How can a small helical protein cover a partly greasy surface while accommodating the charges around it? That is the problem posed by this site on a peptidase M23 from Bacteroidota, where strands bearing aromatic and aliphatic side chains adjoin loops that carry both acids and bases. Burying nonpolar surface is generally favorable, but taking water away from a polar group has a price.

The target sequence, which may be one domain of the protein: MRSIPFLLIYLLFSCVNAQQEEKSAVKESPVITEDSTSVVPPEYLANHFDYPIGKPDGKGYFNAQKFGKNNHLGDDWNGLGGGDSDLGDPIYAIASGYVTFARDHNPSWGNIIRIVHFLPDSSQVESLYAHCNEILVSKNQWVSAGDKIGTIGNAHGNYKAHLHLELRDEIGLPVGKGYDSNTEGYIDPTAFIDSHRTTNYIEFE

The starting design, a minibinder of 72 residues: MSANGDLGGEQNQQVRRAILRQRLRRYLRQLRRENGDDSDSEEDIAENERIIDRILEHPEQYDELDEFLDSQ

All the structures and effects on binding described here are computed predictions, and none comes from a laboratory measurement. Each mutant makes one replacement in the best design so far, the incumbent, and is judged against it.

## Position 22

Is predicted binding lower or higher after Q to L at position 22? Higher, by a large margin.

In the binder's first helix, Q22 donates or accepts a hydrogen bond with target Q124 and rests against target I171. L22 cannot make that bond, yet it lies against both residues. The likely lesson is that nonpolar coverage is worth more here than a hydrogen bond that water could also supply. The binder moves as well, and among other changes its R26 trades a salt bridge with target E170 for a hydrogen bond to the backbone of target G172. This mutant becomes the incumbent.

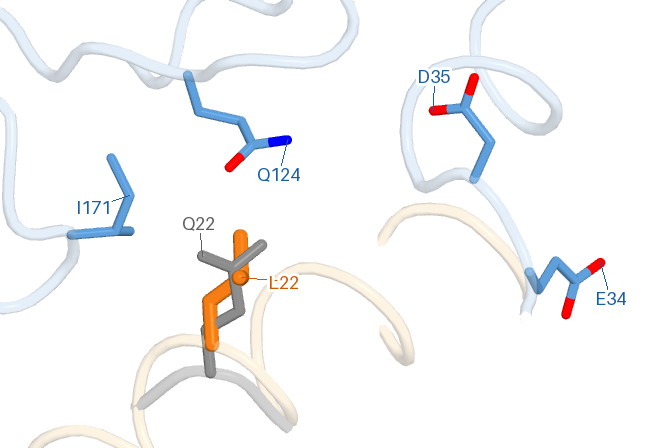
Q to L at position 22, with the old side chain in gray, the new one in orange, and target E34, D35, Q124 and I171 in blue. In every panel, a dashed line is a polar contact in that particular model; only those that persist from model to model count as bonds in the text.

## Position 33

What, is the modelled effect of R to Y at position 33 on binding? Negative.

R33, farther along the first helix, forms a salt bridge with target E184, whereas Y33 finds no lasting partner. As the binder resettles, its R29 also loses a salt bridge with target E170. A new pairing of binder E67 with target K139 apparently fails to compensate, so R33 stays.

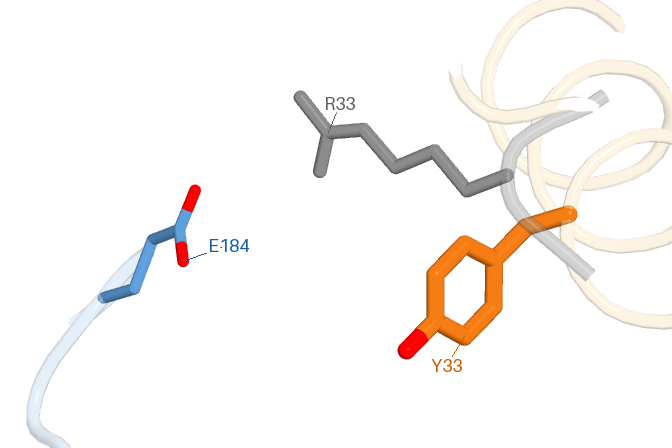
R to Y at position 33, beside target E184.

## Position 65

Would you call I in place of L, that is, L to I at position 65, a gain or a loss for binding? Seemingly neither; the prediction is a wash.

L65, in the third helix, only grazes target I9, and I65 has no persistent contact. Rearranging the branches of a nonpolar side chain probably matters little when so little of it meets the target. The incumbent stands.

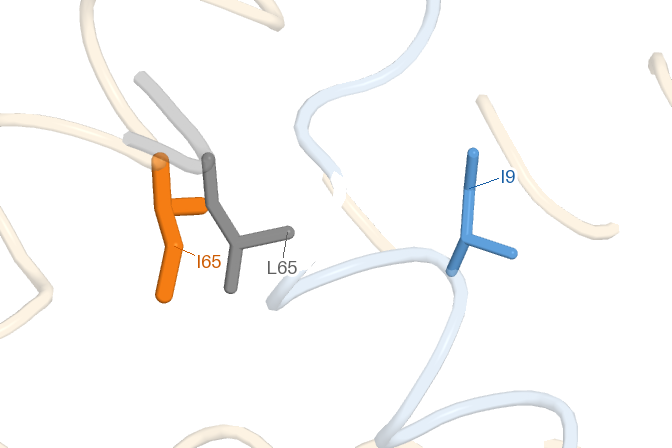
L to I at position 65, with target I9.

## Position 31

Is L to V at position 31 worth pursuing? Not for binding, which is predicted to be about the same.

L31 in the first helix leans on target F6, and the shorter V31 gives up that contact. Binder Q11 also leaves target P41, and binder N12 loses its hydrogen bond to target W142. These interactions may be individually minor, or the altered placement may offset them. L31 is retained.

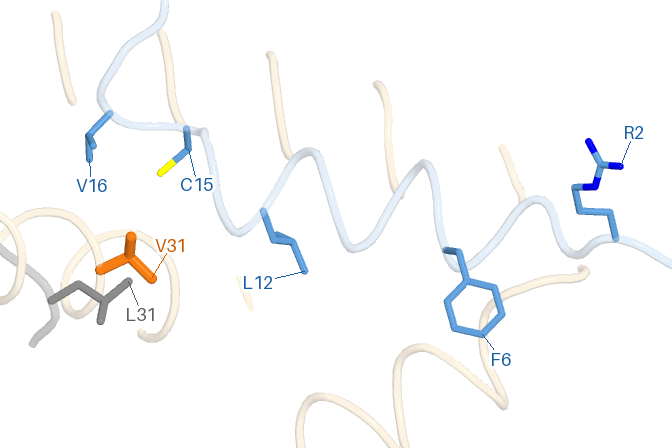
L to V at position 31, with target R2, F6, L12, C15 and V16.

## Position 26

Does computed binding fall or rise after R to Y at position 26? It rises.

R26, in the first helix, lies along target E170, G172 and L173 and hydrogen bonds to the backbone of G172. Y26 gives up the bond but covers the same loop residues and reaches target P174 too. Aromatic rings often sit well against proline and flat stretches of backbone, which plausibly explains the gain. Y26 joins L22 in the incumbent.

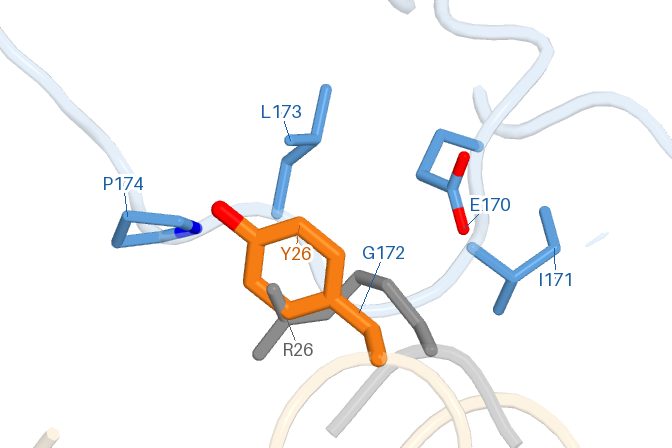
R to Y at position 26, with the target loop from E170 to P174.

## Position 29

How would you sum up the expected effect of R to P at position 29 on binding? Negative, and strongly so.

Binder R29 forms a salt bridge with target E170, while P29 holds on to nothing. Proline also lacks the amide hydrogen that a helix needs, so it may distort the first helix close to Y26. This mutant cannot separate the lost charge from the backbone strain, and it is set aside.

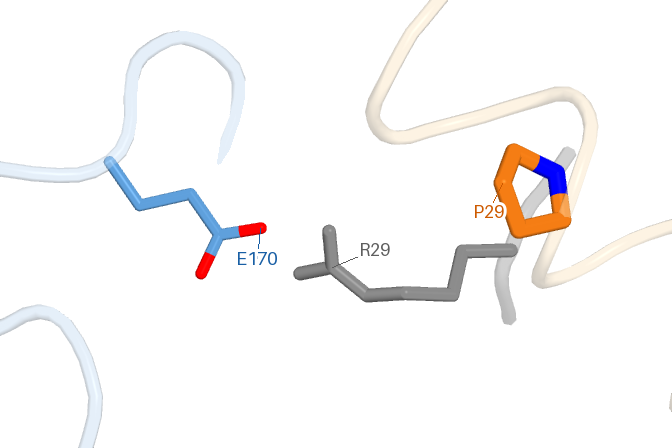
R to P at position 29, beside target E170.

## Position 15

In your view, is V to M at position 15 a gain or a loss? Seemingly a large loss in predicted binding.

V15, in the first helix, nestles among the target's aromatic Y98, F118 and W142. M15 still touches them and adds target V39 and V40, but the binder shifts: its R16 comes off target Y98, and its R23 approaches the like charge of target K139. A longer side chain can touch more and fit less well, and here it seems to push the helix out of place. The incumbent keeps V15.

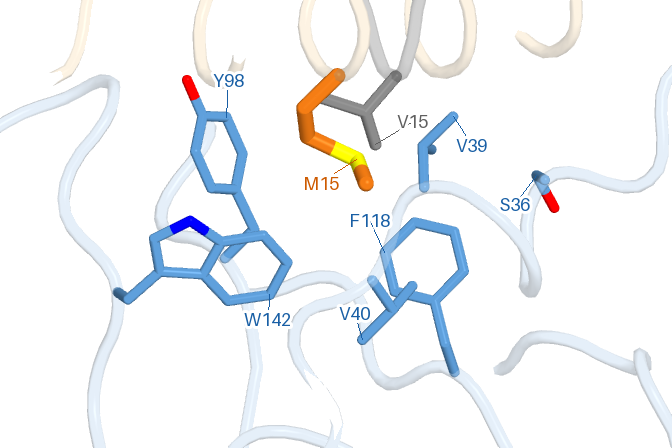
V to M at position 15, among target S36, V39, V40, Y98, F118 and W142.

## Position 65 again

Does L to H at position 65 deserve to be taken further? No, it is predicted to bind worse.

The faint contact between binder L65 and target I9 disappears, but it also disappeared with isoleucine at no evident cost. The contacts therefore do not explain this result. Histidine might suit the third helix less well, though that is conjecture. L65 remains.

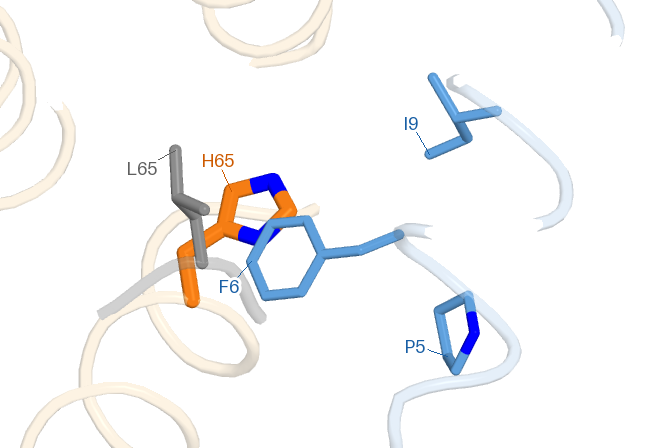
L to H at position 65, with target P5, F6 and I9.

## Position 15 again

Should we expect weaker or stronger binding after V to E at position 15? Far weaker, according to the prediction.

Binder V15 sits against target Y98, F118 and W142, but the E15 mutant cannot be placed reliably on the target, so its contacts are unknown. Presumably a carboxylate pays too much to shed its water among those rings. V15 is kept.

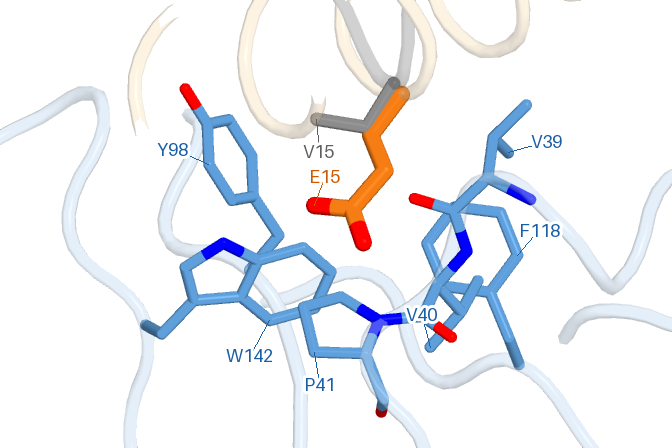
V to E at position 15, with the mutant superimposed on the incumbent's placement near target V39, V40, P41, Y98, F118 and W142.

## Position 11

What effect does Q to R at position 11 have on modelled binding? Negative.

Near the start of the first helix, Q11 touches target P41, and so does R11. The binder moves, but the contacts offer no clear cause for the decline. The added charge or bulk may be unwelcome beside this target loop. The replacement is dropped.

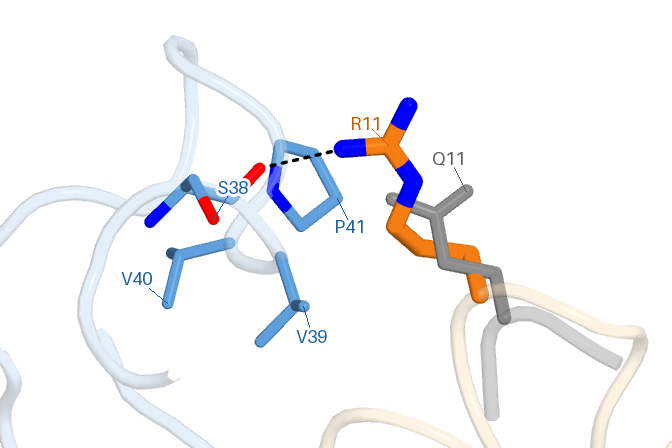
Q to R at position 11, alongside target S38, V39, V40 and P41.

## Position 34

Would you judge E to A at position 34 a gain or a loss? Seemingly a gain for computed binding.

Neither E34 nor A34 in the binder's first helix makes lasting contact with the target, and binder E67 actually loses a salt bridge with target R103. Direct contacts cannot account for the improvement. Alanine favors helices and removes a negative charge from an acidic binder, so an indirect benefit is plausible. The incumbent now carries L22, Y26 and A34.

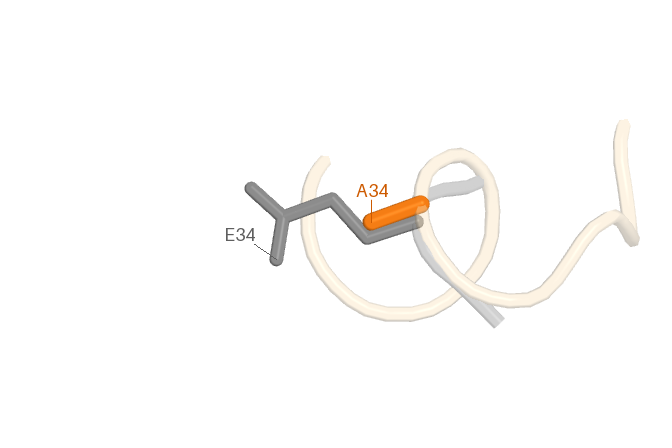
E to A at position 34, with the old binder overlaid on the new placement and no target residue near enough to draw.

## Position 44

Is there reason to pursue D to W at position 44? Not for binding, where the prediction hardly changes.

This position lies in the second helix, and neither D44 nor W44 engages the target consistently. A large aromatic side chain presumably earns nothing without a surface to cover. D44 stays.

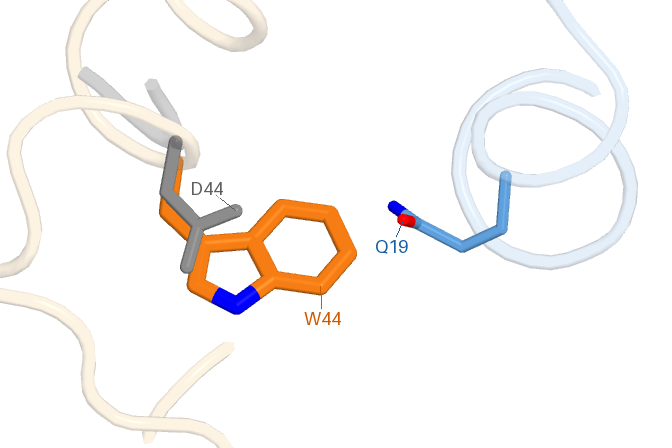
D to W at position 44, with the old binder overlaid on the new placement and target Q19 shown.

## Position 67

Is modelled binding lower or higher after E to D at position 67? Neither; it is essentially the same.

In this incumbent, E67 of the third helix has no regular partner on the target, and D67 merely brushes target K139. The charge is conserved, and so slight an encounter probably adds little. The incumbent is unchanged.

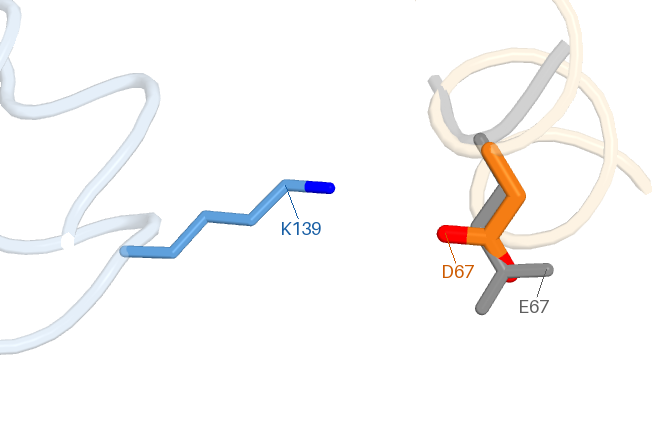
E to D at position 67, near target K139.

## Position 11 again

Which word describes the predicted effect of Q to M at position 11 on binding? Neutral.

M11 rests on target P41, just as Q11 does. Taken with the arginine mutant, this suggests that the position accepts uncharged side chains of similar length, whether polar or greasy. Q11 is retained.

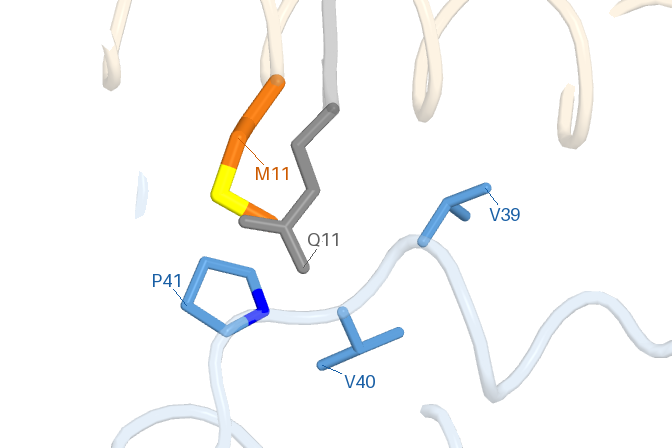
Q to M at position 11, alongside target V39, V40 and P41.

## Back to position 65

Do you take L to K at position 65 for a gain or a loss? Apparently neither, since computed binding is about level.

Here neither L65 nor K65 stays in touch with the target. Elsewhere, binder L7 meets target P41, while binder D70 loses its salt bridge with target K139. Because lysine is tolerated, the setback with histidine is unlikely to reflect a simple need for a nonpolar residue. The incumbent keeps L65.

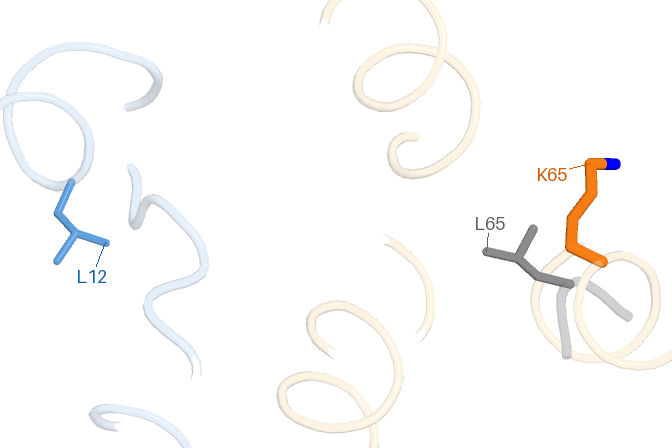
L to K at position 65, with target L12.

## Position 26 again

Is Y to W at position 26 worth adopting? Not for binding, which is expected to stay much the same.

Binder Y26 covers target E170, G172, L173 and P174. W26 loses G172, keeps the others and adds a hydrogen bond to E170. Either ring seems able to cover this loop, with the differences roughly cancelling. Y26 remains.

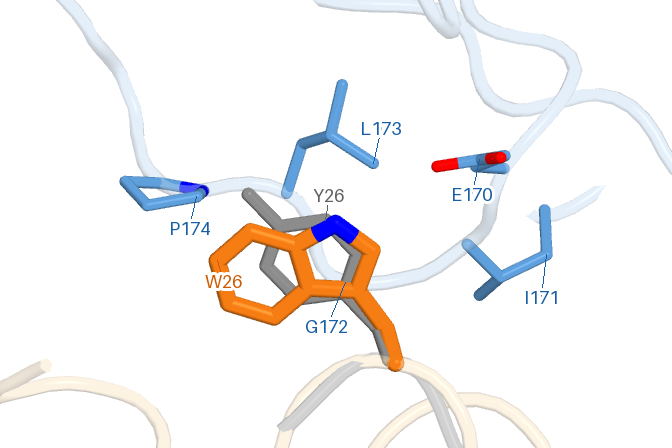
Y to W at position 26, with the old binder overlaid on the new placement beside the target loop from E170 to P174.

## What the target asks of a binder

The best design overall combines Q to L at position 22, R to Y at position 26 and E to A at position 34. It is predicted to bind far better than the start, and its interface is modelled with confidence.

Its sequence: MSANGDLGGEQNQQVRRAILRLRLRYYLRQLRRANGDDSDSEEDIAENERIIDRILEHPEQYDELDEFLDSQ

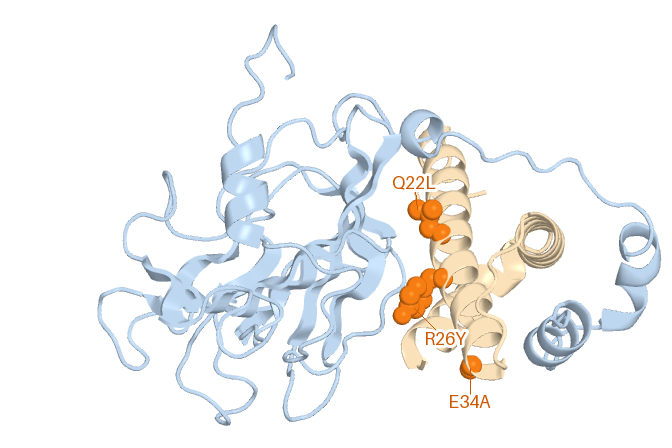
The whole final complex, with the target in pale blue, the binder in pale orange and the side chains that differ from the start as orange spheres.

So what do the predictions favor? Chiefly, a first helix with a well-fitted nonpolar face. Binder position 15 does best with compact valine against target Y98, F118 and W142. Binder I19 continues that face over target Y98, T100, V116 and F118, although no mutant tests it. Position 22 prefers leucine to glutamine beside target Q124 and I171, and position 26 prefers an aromatic ring, Y or W, on the target loop from E170 to P174.

Beyond that face, the predictions favor keeping binder R29 and R33 opposite target E170 and E184, with alanine rather than glutamate at position 34 and an uncharged residue at position 11. In the third helix, D66 and D70 pair with target K139 in the model, but neither is tested by replacement.

They argue against a longer or charged side chain at position 15, proline at 29, tyrosine at 33, arginine at 11 and histidine at 65. On this target, the predictions appear to reward the fit of a side chain more than the mere addition of contacts or hydrogen bonds.